User: A tryptophan sits among tyrosines and acidic residues on the strands of this site in an ASCH domain-containing protein from Endozoicomonas atrinae. The binder is a nanobody.

Target sequence: MNQAEPVITKYGVLNGRDAIYLDEISFSNGTDNTHIKGEFSLSLCSKSAKEKWLPYELTFERVLVIKVTELDTWESQQNWYNKSSFDLIKNSEWLSKLSGKKTQEHKHFIMLTYDDVIEVICESFLLEYGEPYS

Starting nanobody: QVQLVESGGGLVQAGGSLRLSCAASGFTSDVWRMEWYRQAPGKEREGVADIRAKGHGTRYADSVKGRFTISRDNAKNTVYLQMNSLKPEDTAVYYCNVIEKFSLRTPKNYWGQGTQVTVSA

Structure prediction before any mutation:
Amino acid sequence: MNQAEPVITKYGVLNGRDAIYLDEISFSNGTDNTHIKGEFSLSLCSKSAKEKWLPYELTFERVLVIKVTELDTWESQQNWYNKSSFDLIKNSEWLSKLSGKKTQEHKHFIMLTYDDVIEVICESFLLEYGEPYS
Amino acid sequence: QVQLVESGGGLVQAGGSLRLSCAASGFTSDVWRMEWYRQAPGKEREGVADIRAKGHGTRYADSVKGRFTISRDNAKNTVYLQMNSLKPEDTAVYYCNVIEKFSLRTPKNYWGQGTQVTVSA
Repeated sequence: MNQAEPVITKYGVLNGRDAIYLDEISFSNGTDNTHIKGEFSLSLCSKSAKEKWLPYELTFERVLVIKVTELDTWESQQNWYNKSSFDLIKNSEWLSKLSGKKTQEHKHFIMLTYDDVIEVICESFLLEYGEPYS
Repeated sequence: QVQLVESGGGLVQAGGSLRLSCAASGFTSDVWRMEWYRQAPGKEREGVADIRAKGHGTRYADSVKGRFTISRDNAKNTVYLQMNSLKPEDTAVYYCNVIEKFSLRTPKNYWGQGTQVTVSA
């Protein structure tokens, strides 16, 4: 039974359709890493700031599977197991069904962005923040 | 040096249409974003629409949803605002704002000089 736990960022919890913008997804050759660049909307972070935007870079490390689904299509499936815009999924049904290179460190994350929903099985992530701006 | 040139403003009767253009030069078309703002006399400048570098993320102010469409032509470094079903309340100077992004560094922000849109009853 999927149990969503919001990821707590430096700016708190992100929640809302407009909270996370995705500008780029790329894949490192030979490292199983997925790199994501974009911006957070700071008004939709629980630790609000005066500025409007926050550039970010997010790396999912040692990725087994990544699924990218257009947002309206994902919502139409009516299985909204997320709690915020970026969650760790405890007791993941998807993770429980995987084998192969899976280790005890692998986790299930879901990230909802303005355009897409990213669901990923990976060992960890690194989130880097730029300077807030308006 | 980045330069922005807005065009397409003018006088139009209520119910009419105009297409604004913002032509940009002096930067790459890589990760950048463009916004249209407007300022009516005696009012604060407000956001109208924005479009992101990949061309898929668009947002609109509630007052213009369904009437205005933002688009971009990356080959020409130009963004457009198609304004349909214009109302007198849309009368304002319309400004192009371009944000040139440098990954985690503070983006550079550029403003055009503005183009007047006047909608008569």

How should I read the results for its mutants?

Advisor: Every structure and every verdict on binding here comes from computation, with nothing measured. Each mutant is compared with the baseline, the best design so far. Numbering runs sequentially along each chain rather than following an antibody scheme.

User: What does L104V do, in the nanobody's CDR3?

Advisor: Predicted binding is reduced. Neither the start nor this mutant docks reliably, so contacts cannot explain the cost of the shorter side chain.

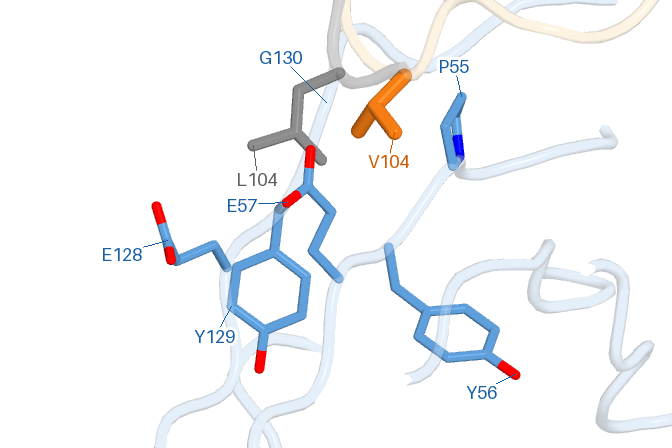
L104V near target P55, Y56, E57 and E128 to G130, with the old side chain gray, the new one orange and target residues blue. These views use one predicted model apiece and draw its polar contacts as dashes; the text goes by what most predictions agree on, which may be fewer bonds.

User: And L104G, which removes that side chain?

Advisor: The modelled interface deteriorates. Glycine gives up hydrophobic surface and adds flexibility, but with placement still uncertain, either cause is a guess.

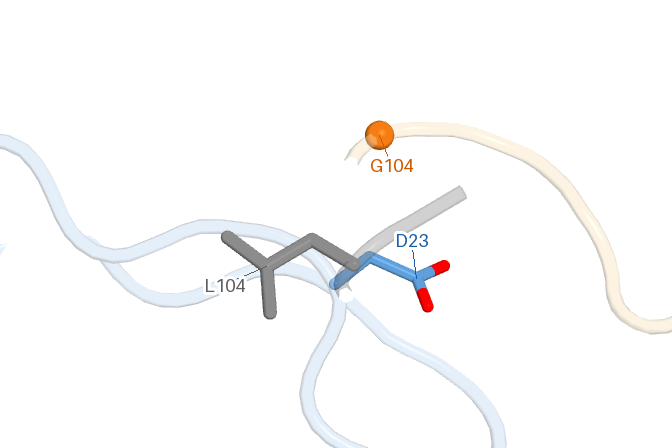
L104G with target D23, the old binder overlaid on the new pose.

User: What about R52D in CDR2 with I99F in CDR3?

Advisor: The pair reduces predicted binding. One reverses a charge and the other adds an aromatic ring; without a dependable pose, their effects cannot be separated.

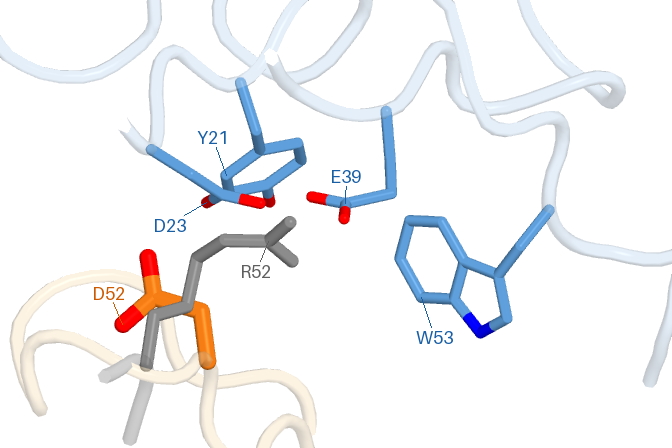
R52D with target Y21, D23, E39 and W53.

User: How do F102P and P107L fare together in CDR3?

Advisor: Predicted binding is reduced. Relocating a proline could reshape the loop, though the model offers no trustworthy contacts to check.

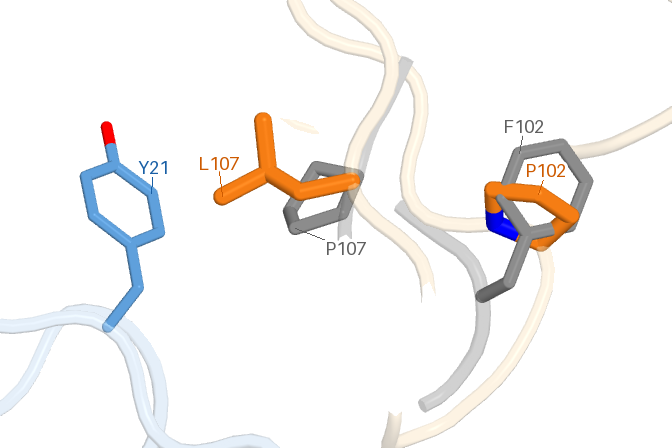
F102P and P107L with target Y21, the old binder overlaid on the new pose.

User: What happens with L104Y?

Advisor: The modelled interface deteriorates with this larger, aromatic side chain. Docking remains unresolved, and the reason with it.

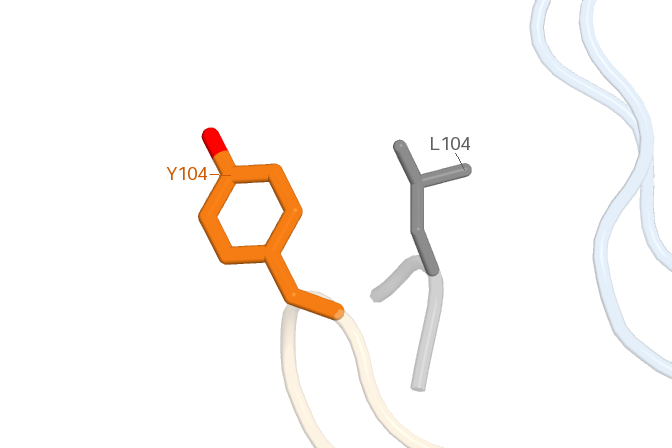
L104Y, the old binder overlaid on the new pose, with no target residue near enough to draw.

User: And P107V?

Advisor: It reduces predicted binding, again with no settled pose to interpret. The starting sequence remains the baseline.

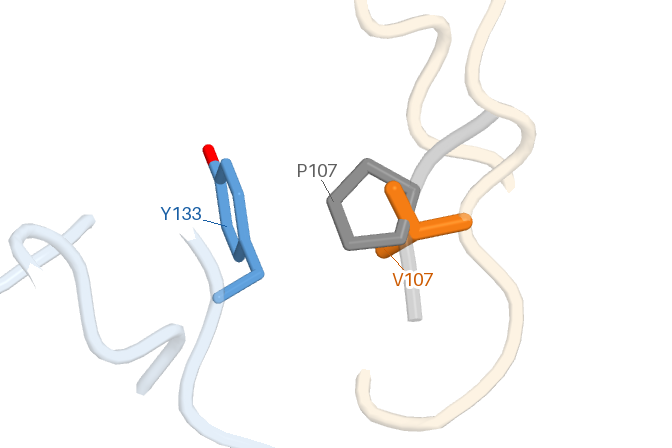
P107V with target Y133.

User: What does N109R do, further along CDR3?

Advisor: Predicted binding is improved, and this mutant becomes the baseline. A credible pose emerges, with R109 hydrogen bonding to the backbone of S134, the target's last residue. Arginine's reach plausibly makes that bond possible, and its positive charge may suit so acidic a site.

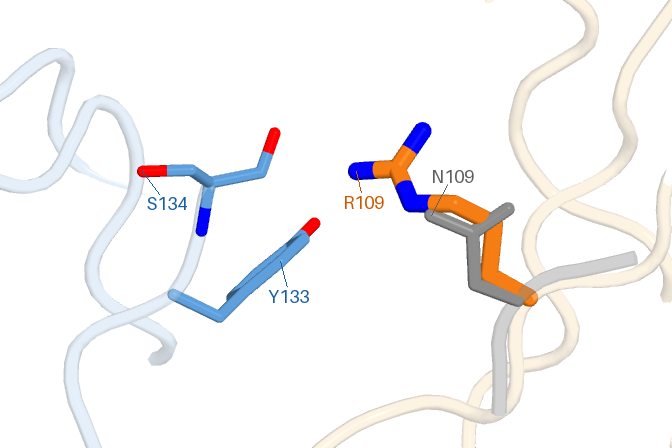
N109R with target Y133 and S134.

User: What about K101Y with R105H, both in CDR3?

Advisor: The modelled interface improves, and both are carried forward. K101 only grazed target K37, another positive residue, whereas Y101 hydrogen bonds to target E57. R105 had no consistent partner, while H105 rests against target G130. Nanobody R52 also gains packing against target E39. Neither substitution can be credited alone.

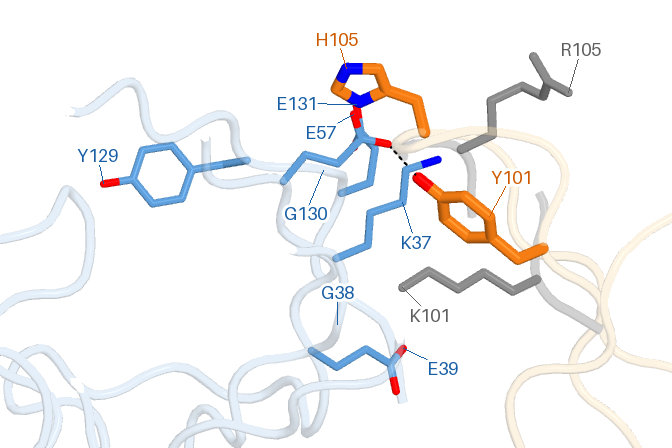
K101Y and R105H with target K37 to E39, E57 and Y129 to E131.

User: How does S29F fare, in CDR1?

Advisor: Predicted binding is sharply reduced, and the pose becomes unreliable. S29 had no lasting contact with the target, so lost contacts at that position do not explain it. The bulky ring might disturb CDR1 beside W32, a nanobody residue that does meet the target.

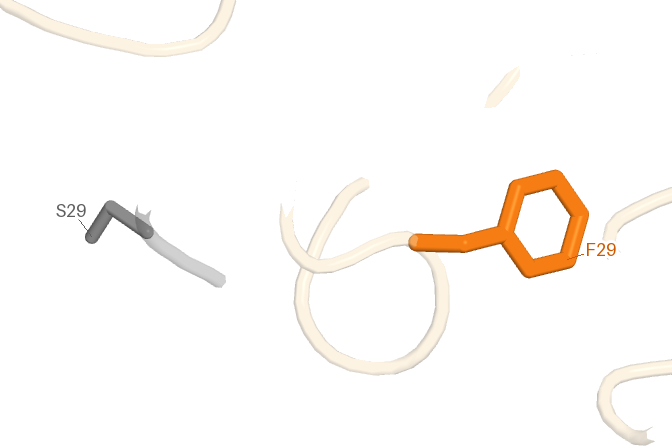
S29F overlaid on the earlier pose, with no target residue near enough to draw.

User: And Y101K with R109S?

Advisor: The modelled interface deteriorates. K101 trades tyrosine's bond to target E57 for a salt bridge with D23 and a hydrogen bond to the G38 backbone. S109 loses the bond to target S134, and nanobody W32 comes away from target G38 and E39.

There are compensations: nanobody S103 bonds to target E57, the backbone of nanobody T58 bonds to target Y114, and nanobody D30 no longer sits near the like-charged target E24. The losses apparently outweigh them, so the baseline stands.

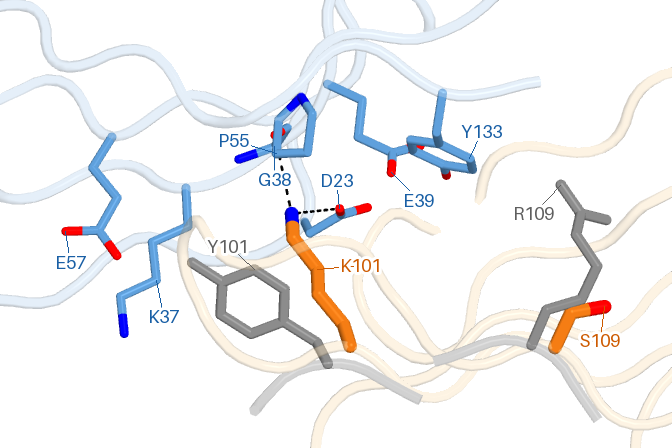
Y101K and R109S with target D23, K37 to E39, P55, E57 and Y133.

User: What does L104N do?

Advisor: Predicted binding is greatly reduced. In the baseline, L104 nestles against two stretches of the target, P55, Y56 and E57 on one side and E128, Y129 and G130 on the other. With asparagine, no reliable pose survives. The two side chains are similar in size, which suggests that this spot needs leucine's nonpolar surface.

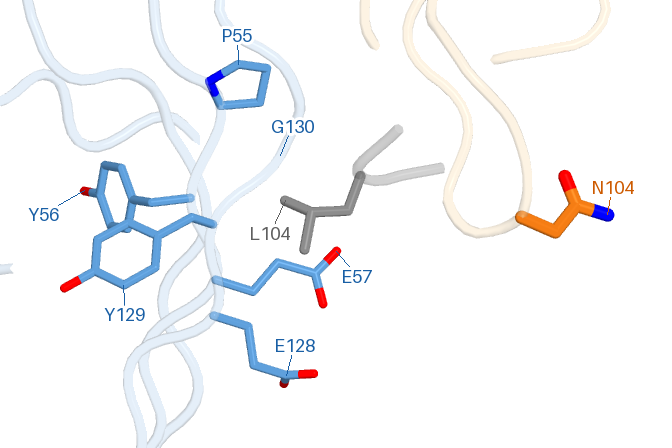
L104N overlaid on the earlier pose, with target P55 to E57 and E128 to G130.

User: What about K54Y, in CDR2?

Advisor: It reduces predicted binding. K54 brushed target D23 and E24, while Y54 brushes only D23. The backbone of nanobody T58 gains a bond to target Y114, but L104 loses its packing against target P55. That loss may matter, as may removing a positive charge beside two acids.

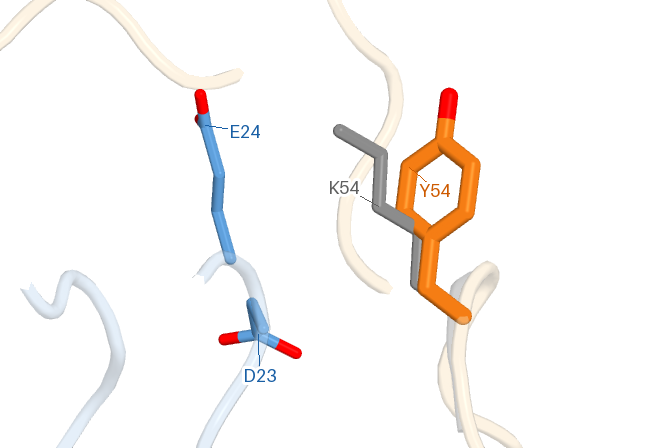
K54Y with target D23 and E24.

User: How does L104K with R109S fare?

Advisor: The modelled interface deteriorates severely, leaving no dependable pose. The substitutions remove both the leucine that fills the two-sided patch and the arginine that bonds to target S134. Nearby target E57 and E128 do not appear to rescue a lysine, although the paired change obscures its share.

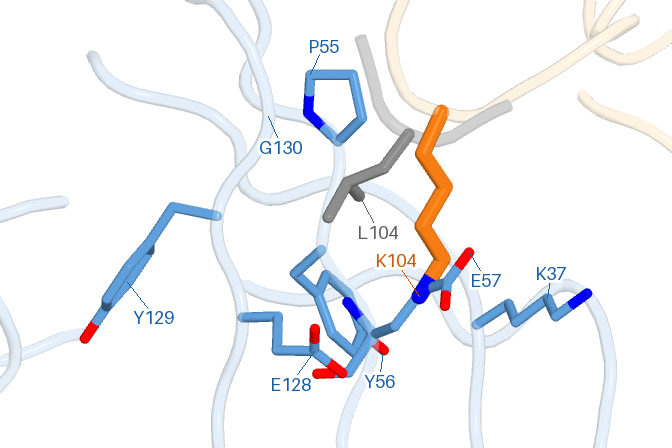
L104K overlaid on the earlier pose, with target K37, P55 to E57 and E128 to G130.

User: And L104F with R109D?

Advisor: Predicted binding is heavily reduced, and docking again becomes uncertain. Phenylalanine is nonpolar but may be the wrong shape for leucine's place, while aspartate replaces the arginine that reached target S134 with a negative charge near an acidic surface. Either or both could be responsible.

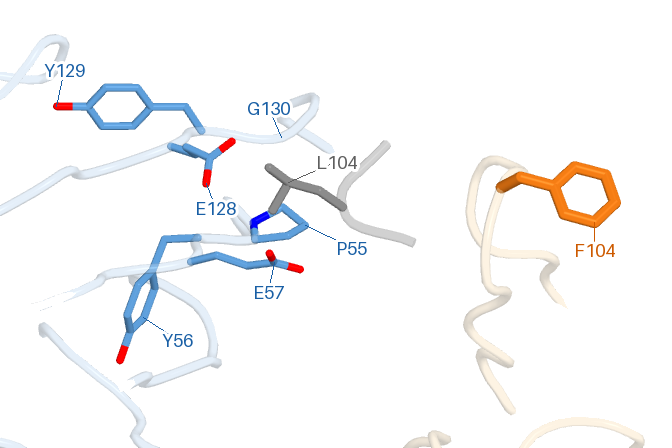
L104F overlaid on the earlier pose, with target P55 to E57 and E128 to G130.

User: What happens with P107I?

Advisor: The modelled interface improves by a large margin, giving a new baseline. Proline only skimmed target P55 and Y133, whereas isoleucine sits firmly against both. Nanobody framework residue Y37 gains a hydrogen bond to the target's S134 backbone, although nanobody R52 and I99 lose packing against target E39 and Y133, respectively.

Fuller nonpolar contact with the two rings is a likely reason. Valine and leucine brought no gain here earlier, but both were tried without a reliable pose, and leucine came with F102P, so the preference may depend on shape or on the rest of the loop.

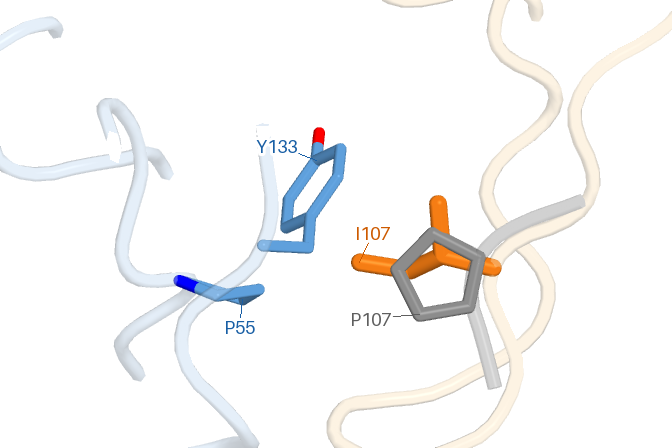
P107I with target P55 and Y133.

User: And R109N?

Advisor: Predicted binding is reduced, so arginine stays. Its hydrogen bond to the target's S134 backbone disappears, and asparagine finds no stable partner. This single reversion supports the inference that length, positive charge or both matter here.

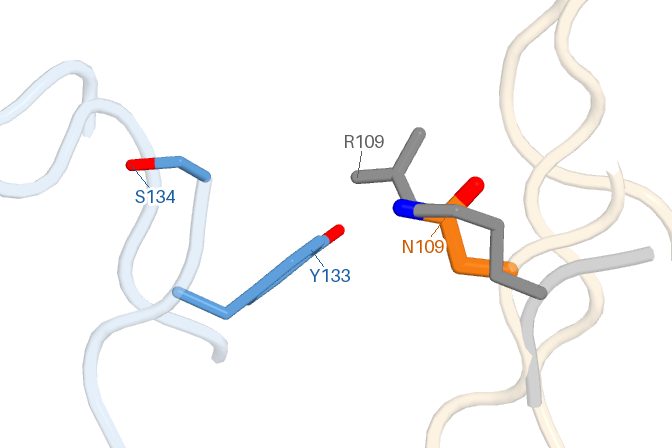
R109N with target Y133 and S134.

User: Which design comes out best overall?

Advisor: The one carrying K101Y, R105H, P107I and N109R, all in CDR3. Its predicted binding is greatly improved over the start, though the modelled interface is only moderately confident.

Final nanobody: QVQLVESGGGLVQAGGSLRLSCAASGFTSDVWRMEWYRQAPGKEREGVADIRAKGHGTRYADSVKGRFTISRDNAKNTVYLQMNSLKPEDTAVYYCNVIEYFSLHTIKRYWGQGTQVTVSA

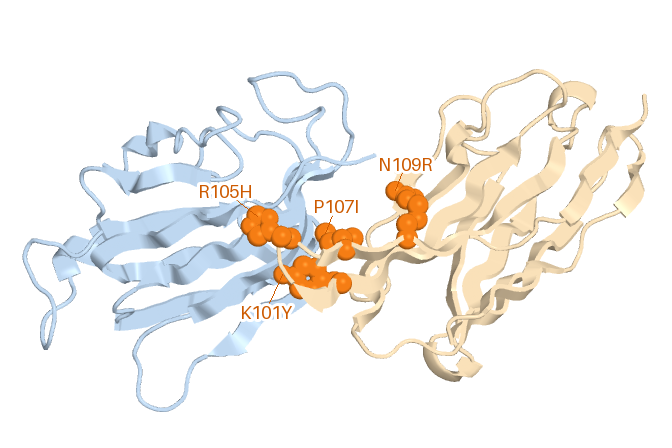
The whole final complex, with the target pale blue, the nanobody pale orange and side chains that differ from the start as orange spheres.

User: What does this target want from a binder?

Advisor: The predictions favor nonpolar contacts from CDR3: leucine at 104, between target P55 to E57 and E128 to G130, and isoleucine at 107, against target P55 and Y133. Around them, they favor hydrogen bond donors, with R109 and framework Y37 reaching the target's S134 backbone and Y101 reaching target E57. Y101's benefit is seen only alongside H105.

Other nanobody residues support the modelled interface, though their individual worth is untested. R33 and R52 form salt bridges with target E39, and R52 with D23 too. R33, D50 and R59 lie against the target's tryptophan, W53. W32 covers target D23 and K37 to E39, and H56 hydrogen bonds to target D115.

The predictions argue against replacing L104, where every alternative fares worse, alone or in a pair. They also disfavor short or acidic side chains at 109, phenylalanine at 29, and trading the lysine at 54 for tyrosine beside the target's acids.